The starting design is a 71-residue minibinder that lays its first strand along the edge of a strand in its target, a UspA domain-containing protein from Kocuria.

Target sequence: MSDIPIETPTGDRIIVGVDGSDHSKEALREAARLAQALDAPLEAIACWQDPALYATSYGYIPELDPEAFQSDARRMLQETLQEVFGETRPARLTTRLLRGRAAELLVEESRSARMLVVGARGVGGVLGMILGSVSSALVSHAHCPVLVVRR

Starting design: STAMKFVLERGGKRIYLFFEDERLYVYEIPIEEIEEEEGGVLTEEEIRRRSPYSINISEEEFIEKIREALQ

This is the structural model for those sequences.
Amino acid sequence: MSDIPIETPTGDRIIVGVDGSDHSKEALREAARLAQALDAPLEAIACWQDPALYATSYGYIPELDPEAFQSDARRMLQETLQEVFGETRPARLTTRLLRGRAAELLVEESRSARMLVVGARGVGGVLGMILGSVSSALVSHAHCPVLVVRR
Amino acid sequence: STAMKFVLERGGKRIYLFFEDERLYVYEIPIEEIEEEEGGVLTEEEIRRRSPYSINISEEEFIEKIREALQ
């Protein structure tokens, strides 16, 4: 179970968006490198959407379990952290899961971040979000510097 | 190899740093000019039509420029 740090300073943190794609893994590596060089906290954020909005669009599919979508996002985040850092995580790494649209949520988070790092593109597919749209929105609307990383 | 784009605002301009293949392209565009076009959104193609400043640098040097910009 990931822990949310209580003492992470707002305004000093470097935020990285994580969706499990190769681009986001590279973004996570670069964010960690910068956080270390700047002696800054690193916060890895994964976003997930409430399946209730999806079910409403389809009408008669009420058996979608929102806890399953959240659990998938949590698992994806932890697996990504394990793949990128192994057993040696950055000392000031924190994690968060946020419910909602990634672009909107990350723009809001940028108001209190020193920097935001994202991959150029994300996971494709019917339920996936193409990070190209997210990275484009952040370049235009974020309230902090944005680094976009492409493999 | 990894390509990176870094965007920040400074001195009334939006500054785009496009890094790939040990070359950095720097575009500085006045924010008011961006706001006049498409509600503050420029595509990469629109940005690249401008005249950049460019230099050859290593990835490590590019990361150092990002670090300096954040100081």

Binder A3, K5 and V7 form backbone hydrogen bonds with target R150, V148 and V146, respectively. The binder's second helix covers a neighbouring, largely hydrophobic patch that includes target L34, L38, M115 and L147. All structures and binding changes described here are computational predictions, not observations. Mutations are always in the binder, and each variant is built on and compared with the running best, initially the starting design.

The first variant combines S1->Q and F6->L. S1 grazes target R150 and R151, while F6, in the first strand, lies against target M115, P145, V146 and L147. The pair is predicted to destabilize the complex greatly. Q1 remains peripheral, and L6 keeps only L147. Leucine probably cannot cover the surface that the ring spans, although neither mutation is tested alone.

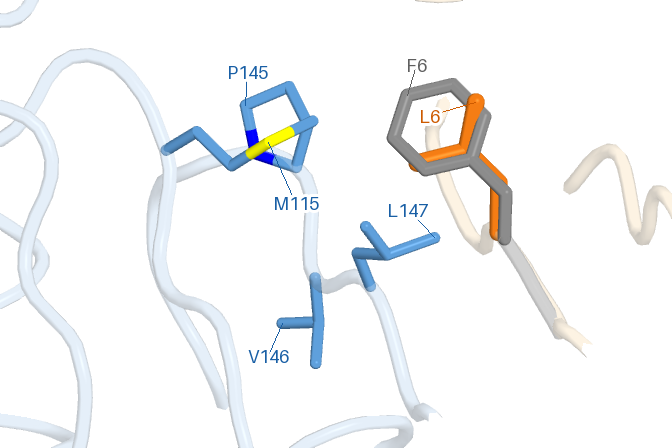
F6->L beside target M115, P145, V146 and L147, with the old side chain gray, the new one orange and target residues blue. In every panel, a dashed line is a polar contact in that particular model; only those that persist from model to model count as bonds in the text.

S1->F and I66->Y place aromatic rings at the terminus and in the second helix, where I66 contacts target L34 and L147. A large destabilization is predicted, and the variant cannot be placed reliably on the target. Tyrosine may be too bulky and polar for the space isoleucine occupies.

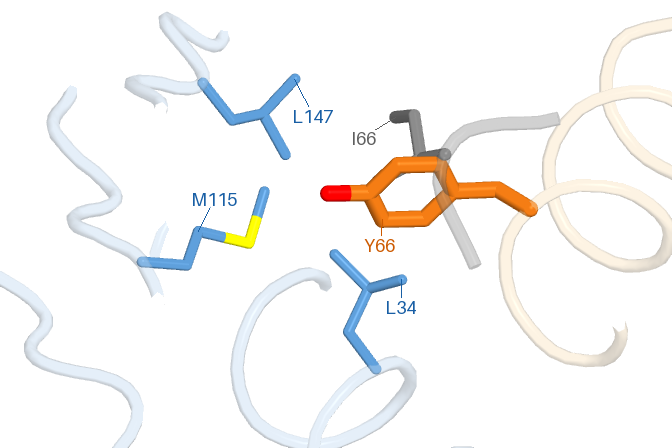
I66->Y overlaid on the earlier pose, near target L34, M115 and L147.

M4->I and K5->P alter the first strand, where M4 contacts target E30 and L147 and K5 pairs with target V148. Together they are predicted to destabilize the complex severely, leaving the binding mode uncertain. Proline lacks the amide hydrogen used in strand pairing, a plausible cause, though the branched isoleucine may also fit poorly.

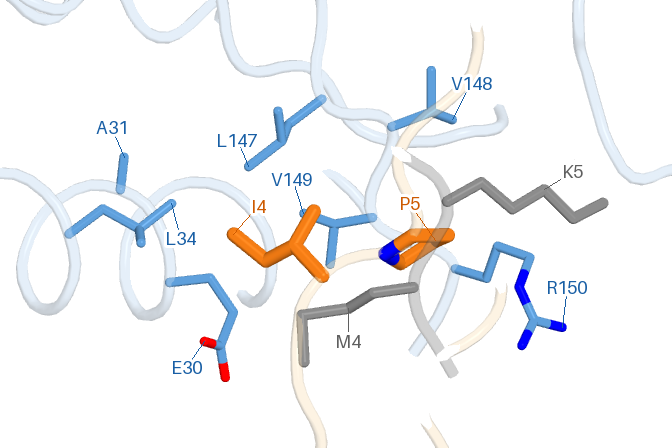
M4->I and K5->P with target E30, L147, V148 and nearby residues.

Next come R14->S and L70->E. R14, in the second strand, brushes target V139 and S140. L70, ending the second helix, rests against target L38, M115 and P145 and forms a backbone hydrogen bond with target R114. The predicted complex is far less stable, with no dependable placement. Bringing a carboxylate into that nonpolar patch is probably costly.

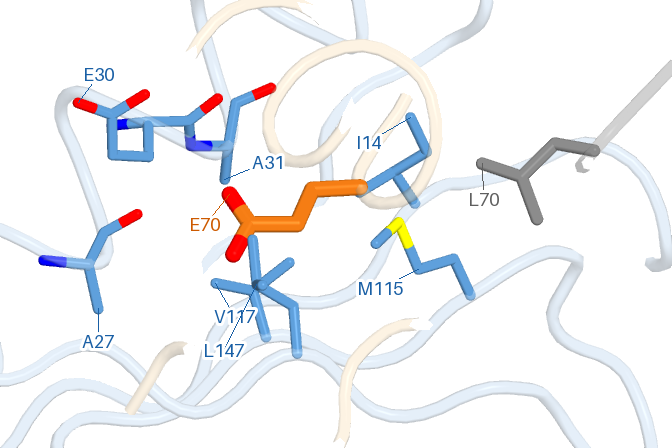
L70->E overlaid on the earlier pose, with target residues including M115, V117 and L147.

A3->S and L70->N make two side chains polar: A3, which touches target R150, and the leucine over target L38, M115 and P145. This combination is also predicted to destabilize the complex strongly, and its position is unresolved. Asparagine is neutral, so lost hydrophobic contact could matter at position 70 even without a charge.

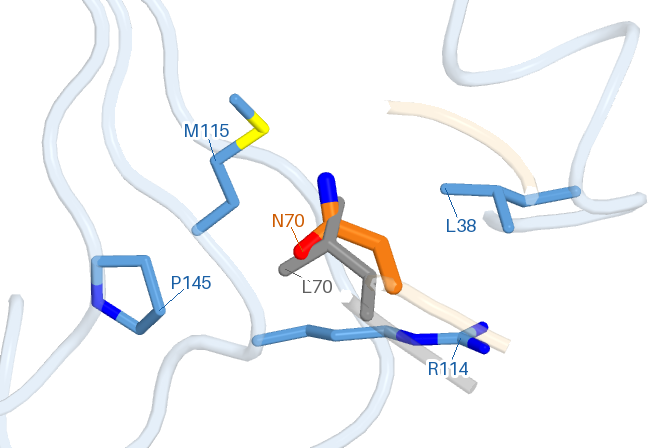
L70->N overlaid on the earlier pose, near target L38, R114, M115 and P145.

F6->L and L70->F swap the two residues that share target M115 and P145. The model predicts a large loss of stability and finds no trustworthy arrangement. Composition is unchanged, suggesting that the location of each shape matters. Because F6->L also appears in the first variant, the effect of F70 itself is unclear.

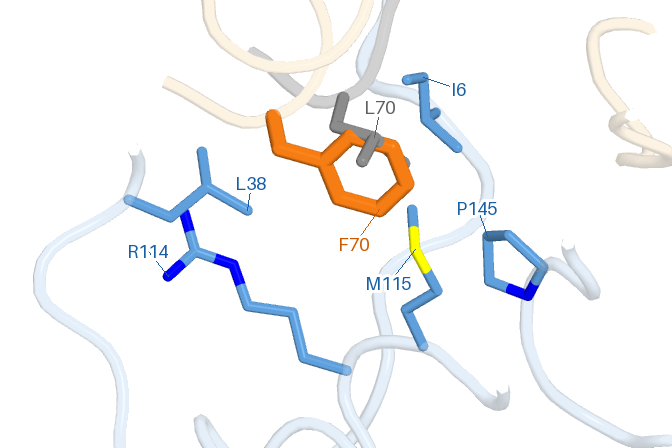
L70->F with target I6, L38, R114, M115 and P145.

M4->V shortens the side chain beside target E30 and L147, while F6->W enlarges the ring beside target M115 and P145–L147. The complex is predicted to be heavily destabilized, without a well-defined geometry. Valine may lack methionine's reach, tryptophan may crowd its site, or both.

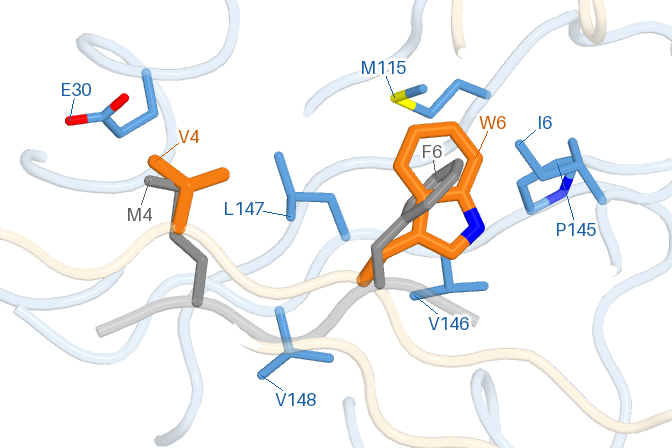
F6->W and M4->V with target residues including E30, M115, P145 and L147.

A3->G and I63->V each remove one carbon, from the contact with target R150 and from the second helix's contact with target L34, respectively. The trimming is predicted to destabilize the complex. G3 keeps the backbone hydrogen bond but loses the side-chain contact, and V63 only skims target E30 and L34. Looser packing is the likely cost.

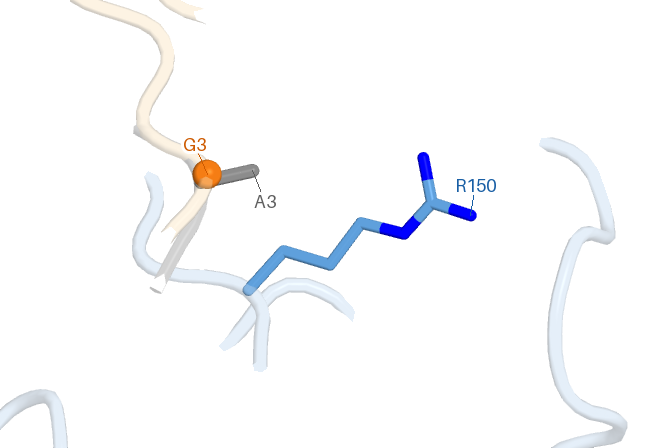
A3->G beside target R150.

F6->D and I66->N replace two hydrophobic residues that meet at target L147. Severe destabilization is predicted, and no credible bound structure emerges. These small polar side chains would probably leave the patch poorly covered while giving up favorable contact with water.

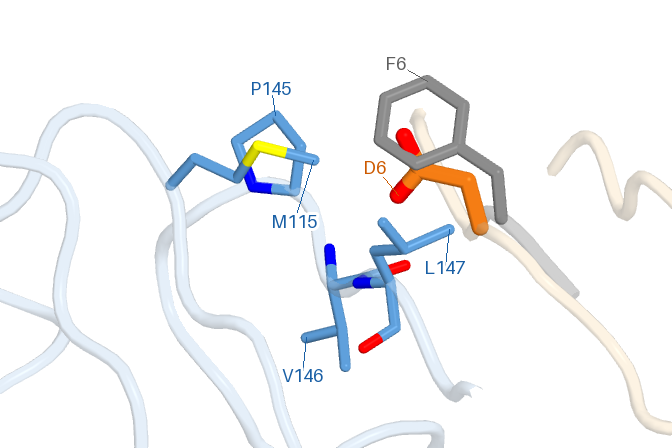
F6->D overlaid on the earlier pose, near target M115, P145, V146 and L147.

A3->G returns with R14->F, changing the residue next to target R150 and the one near target V139 and S140. The pair is predicted to destabilize the complex greatly, and its placement is uncertain. Glycine may loosen the strand, but the larger loss than with I63->V suggests that the ring at position 14 also contributes.

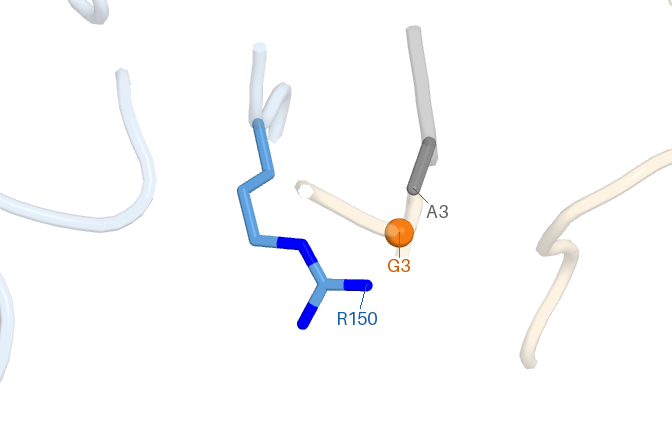
A3->G overlaid on the earlier pose, beside target R150.

L8->F alone changes a first-strand residue that contacts target P145. It is predicted to stabilize the complex, and this variant becomes the running best. F8 has the same partner, so the contacts alone do not explain the gain. Aromatic faces often sit well against proline rings, which may apply here.

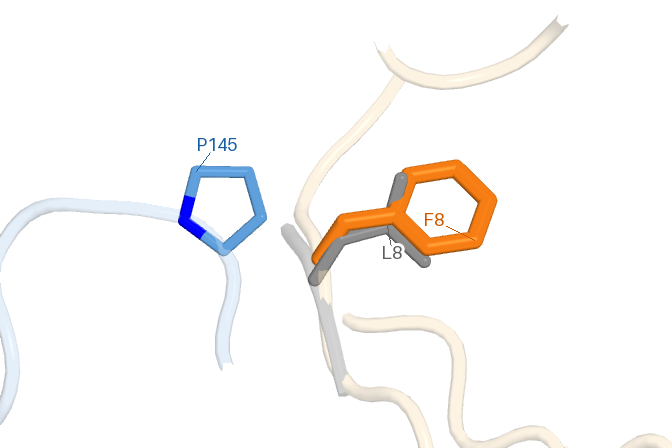
L8->F beside target P145.

R67->D and L70->A both fall in the second helix. R67 lies across target A37 and L38, and L70 now contacts target M115 and P145. The predicted result is a large destabilization with no reliable orientation. Both replacements are short, and probably remove much of the nonpolar surface that seats this end of the helix.

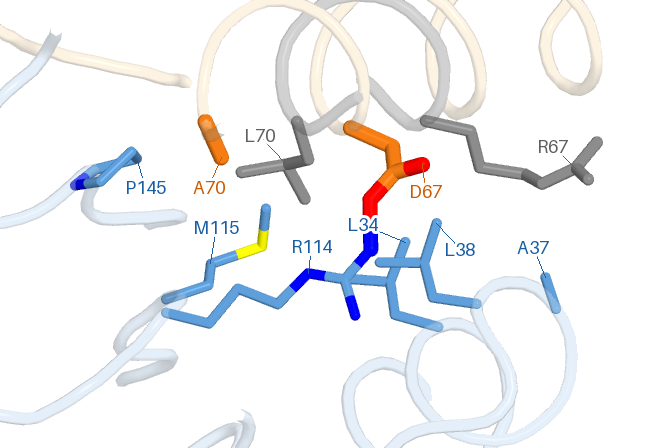
L70->A and R67->D with target residues including A37, L38, M115 and P145.

S1->G accompanies E59->L. S1 is in marginal contact with target R151, while E59, in the second helix, forms a salt bridge with target R33 but also sits near the like-charged target E30. The variant is predicted to destabilize the complex. G1 stays marginal and L59 scarcely reaches R33, suggesting that the salt bridge is worth more than relief from the repulsion.

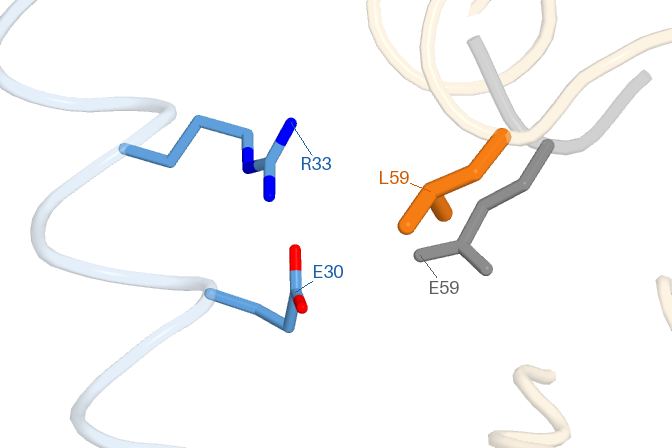
E59->L near target E30 and R33.

T2->I and A3->E modify the start of the chain. T2 lightly touches target E26 and V149–R151, and A3 pairs with the backbone of target R150. Together they are predicted to stabilize the complex, and both join F8 in the running best. I2 settles against target E30 and V149, while E3 keeps the hydrogen bond and adds packing and a salt bridge with R150. Added nonpolar contact and charge complementarity may both help, but their shares cannot be separated.

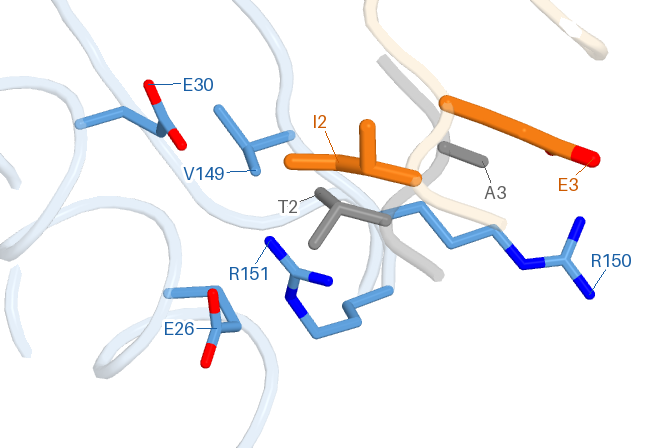
T2->I and A3->E with target E26, E30, V149, R150 and R151.

K5->M changes the residue whose backbone pairs with target V148. Predicted stability is essentially unchanged, and the mutation is not kept. M5 preserves the pairing and contacts target L131 and V148, but the binder shifts. Binder E3 and E44 gain salt bridges with target R151 and R150, and R14 gains a hydrogen bond to target S140. Meanwhile I2 loses its packing and binder V41 leaves S140, so gains and losses appear to cancel.

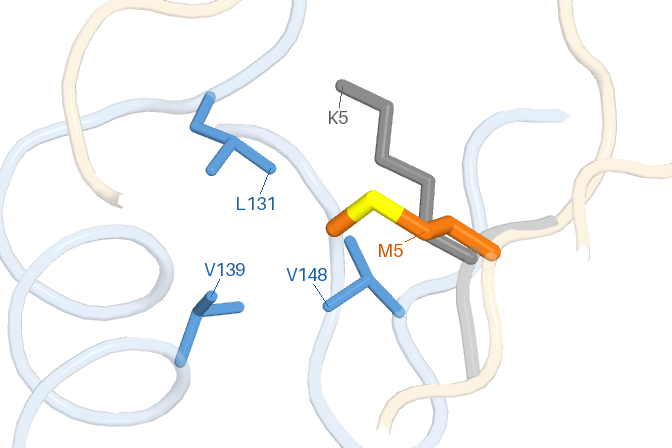
K5->M with target L131, V139 and V148.

I66->L and R67->Q alter adjacent helix positions, which contact target L34 and L147 and target A37 and L38, respectively. The pair is predicted to destabilize the complex substantially. Q67 retains both partners, and binder L70 regains contacts with target L38 and R114, yet L66 loses L34 and only grazes L147. This points to the branching of isoleucine as important, although the lost arginine may also matter.

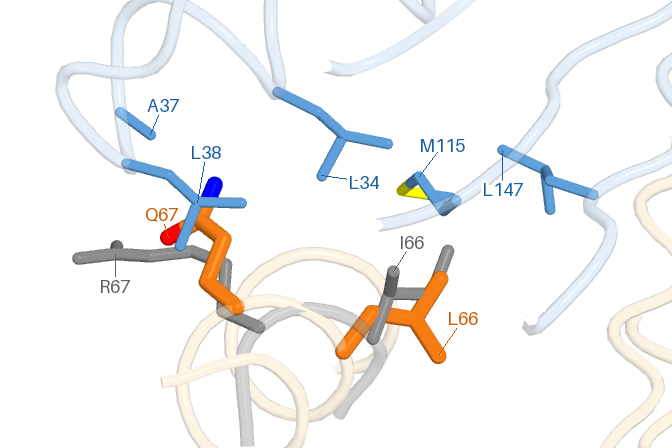
R67->Q and I66->L with target L34, A37, L38, M115 and L147.

E9->K and G12->Q affect the first strand and the following loop, at positions with no consistent target contact. The complex is predicted to be about as stable as before, and the running best stands. K9 just reaches target I6 and Q12 finds no lasting partner, consistent with both lying outside the main interface.

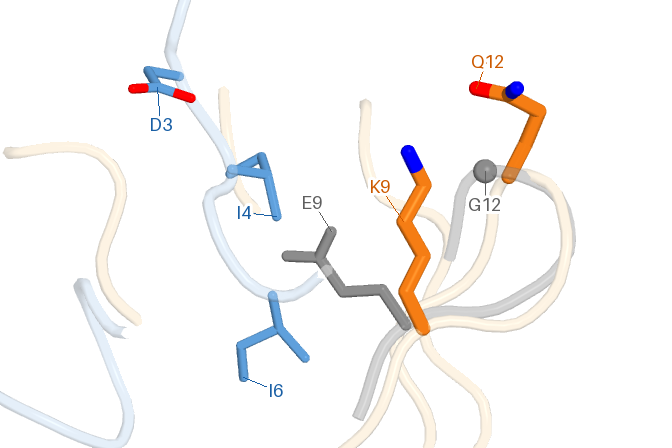
E9->K and G12->Q with target D3, I4 and I6.

Y16->F removes a hydroxyl from a second-strand residue that brushes target V139. No appreciable change in stability is predicted, so Y16 stays. F16 makes the same faint contact, suggesting that the hydroxyl contributes little.

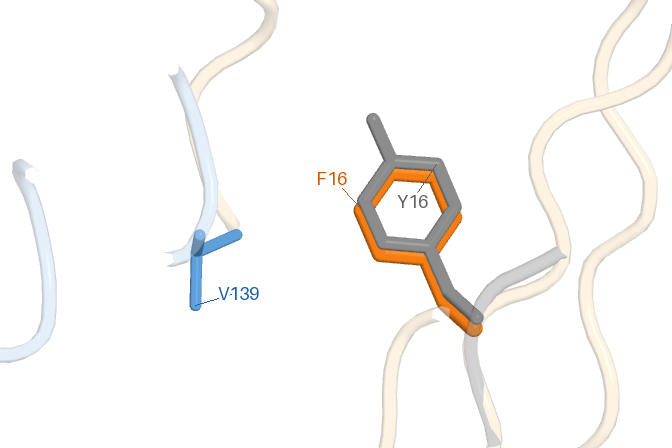
Y16->F near target V139.

R14->K is paired with S51->A. R14 now only skims target S140, and S51 sits in a loop with no persistent target contact. The variant is predicted to stabilize the complex and becomes the running best. K14 lies against target V139 and hydrogen bonds to its backbone, while A51 stays off the interface. Binder K5 gains packing with target V148, binder G39 forms a backbone hydrogen bond with target S140, binder V41 moves from S140 to target S136, and R67 loses target A37. Lysine's slender chain may fit this edge better, though an indirect effect of A51 cannot be excluded.

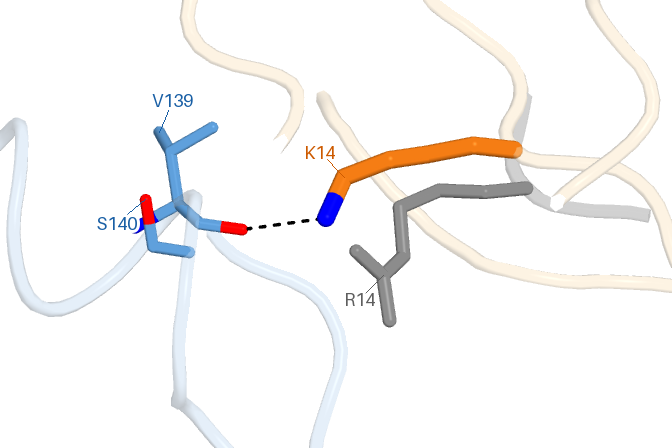
R14->K with target V139 and S140.

This last variant is the best overall. It carries T2->I, A3->E, L8->F, R14->K and S51->A, and is predicted to form a far more stable complex than the starting design, with a confidently modelled interface. In that model, I2 rests against target E26, and E3 keeps its backbone bond and packing with target R150, though not the salt bridge.

Final design: SIEMKFVFERGGKKIYLFFEDERLYVYEIPIEEIEEEEGGVLTEEEIRRRAPYSINISEEEFIEKIREALQ

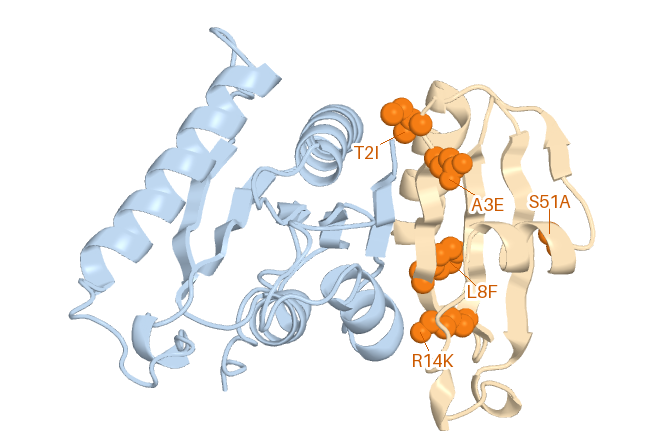
The final complex, with the target pale blue, the binder pale orange and side chains that differ from the start shown as orange spheres.

For this target, the predictions favor an unbroken strand pairing binder positions 3, 5 and 7 with target R150, V148 and V146, beside a closely fitted hydrophobic core. That core uses methionine at 4, phenylalanine at 6, isoleucine at 63 and 66 and leucine at 70 to cover target L34, L38, M115, P145 and L147. Around it, they favor phenylalanine at 8 against target P145, isoleucine at 2 together with glutamate at 3, lysine at 14 by target V139, glutamate at 59 facing target R33, and a long side chain at 67 over target L38. The substitutions tried at 9, 12 and 16, and methionine at 5, make little predicted difference.

The predictions argue against proline or glycine in the paired strand and against polar or shortened residues in the core. Even hydrophobic replacements at 4, 6, 63, 66 and 70 appear only in variants predicted to be less stable. Those mutations all come in pairs, so individual blame is uncertain, but the pattern suggests that this surface needs matching shape as well as hydrophobicity.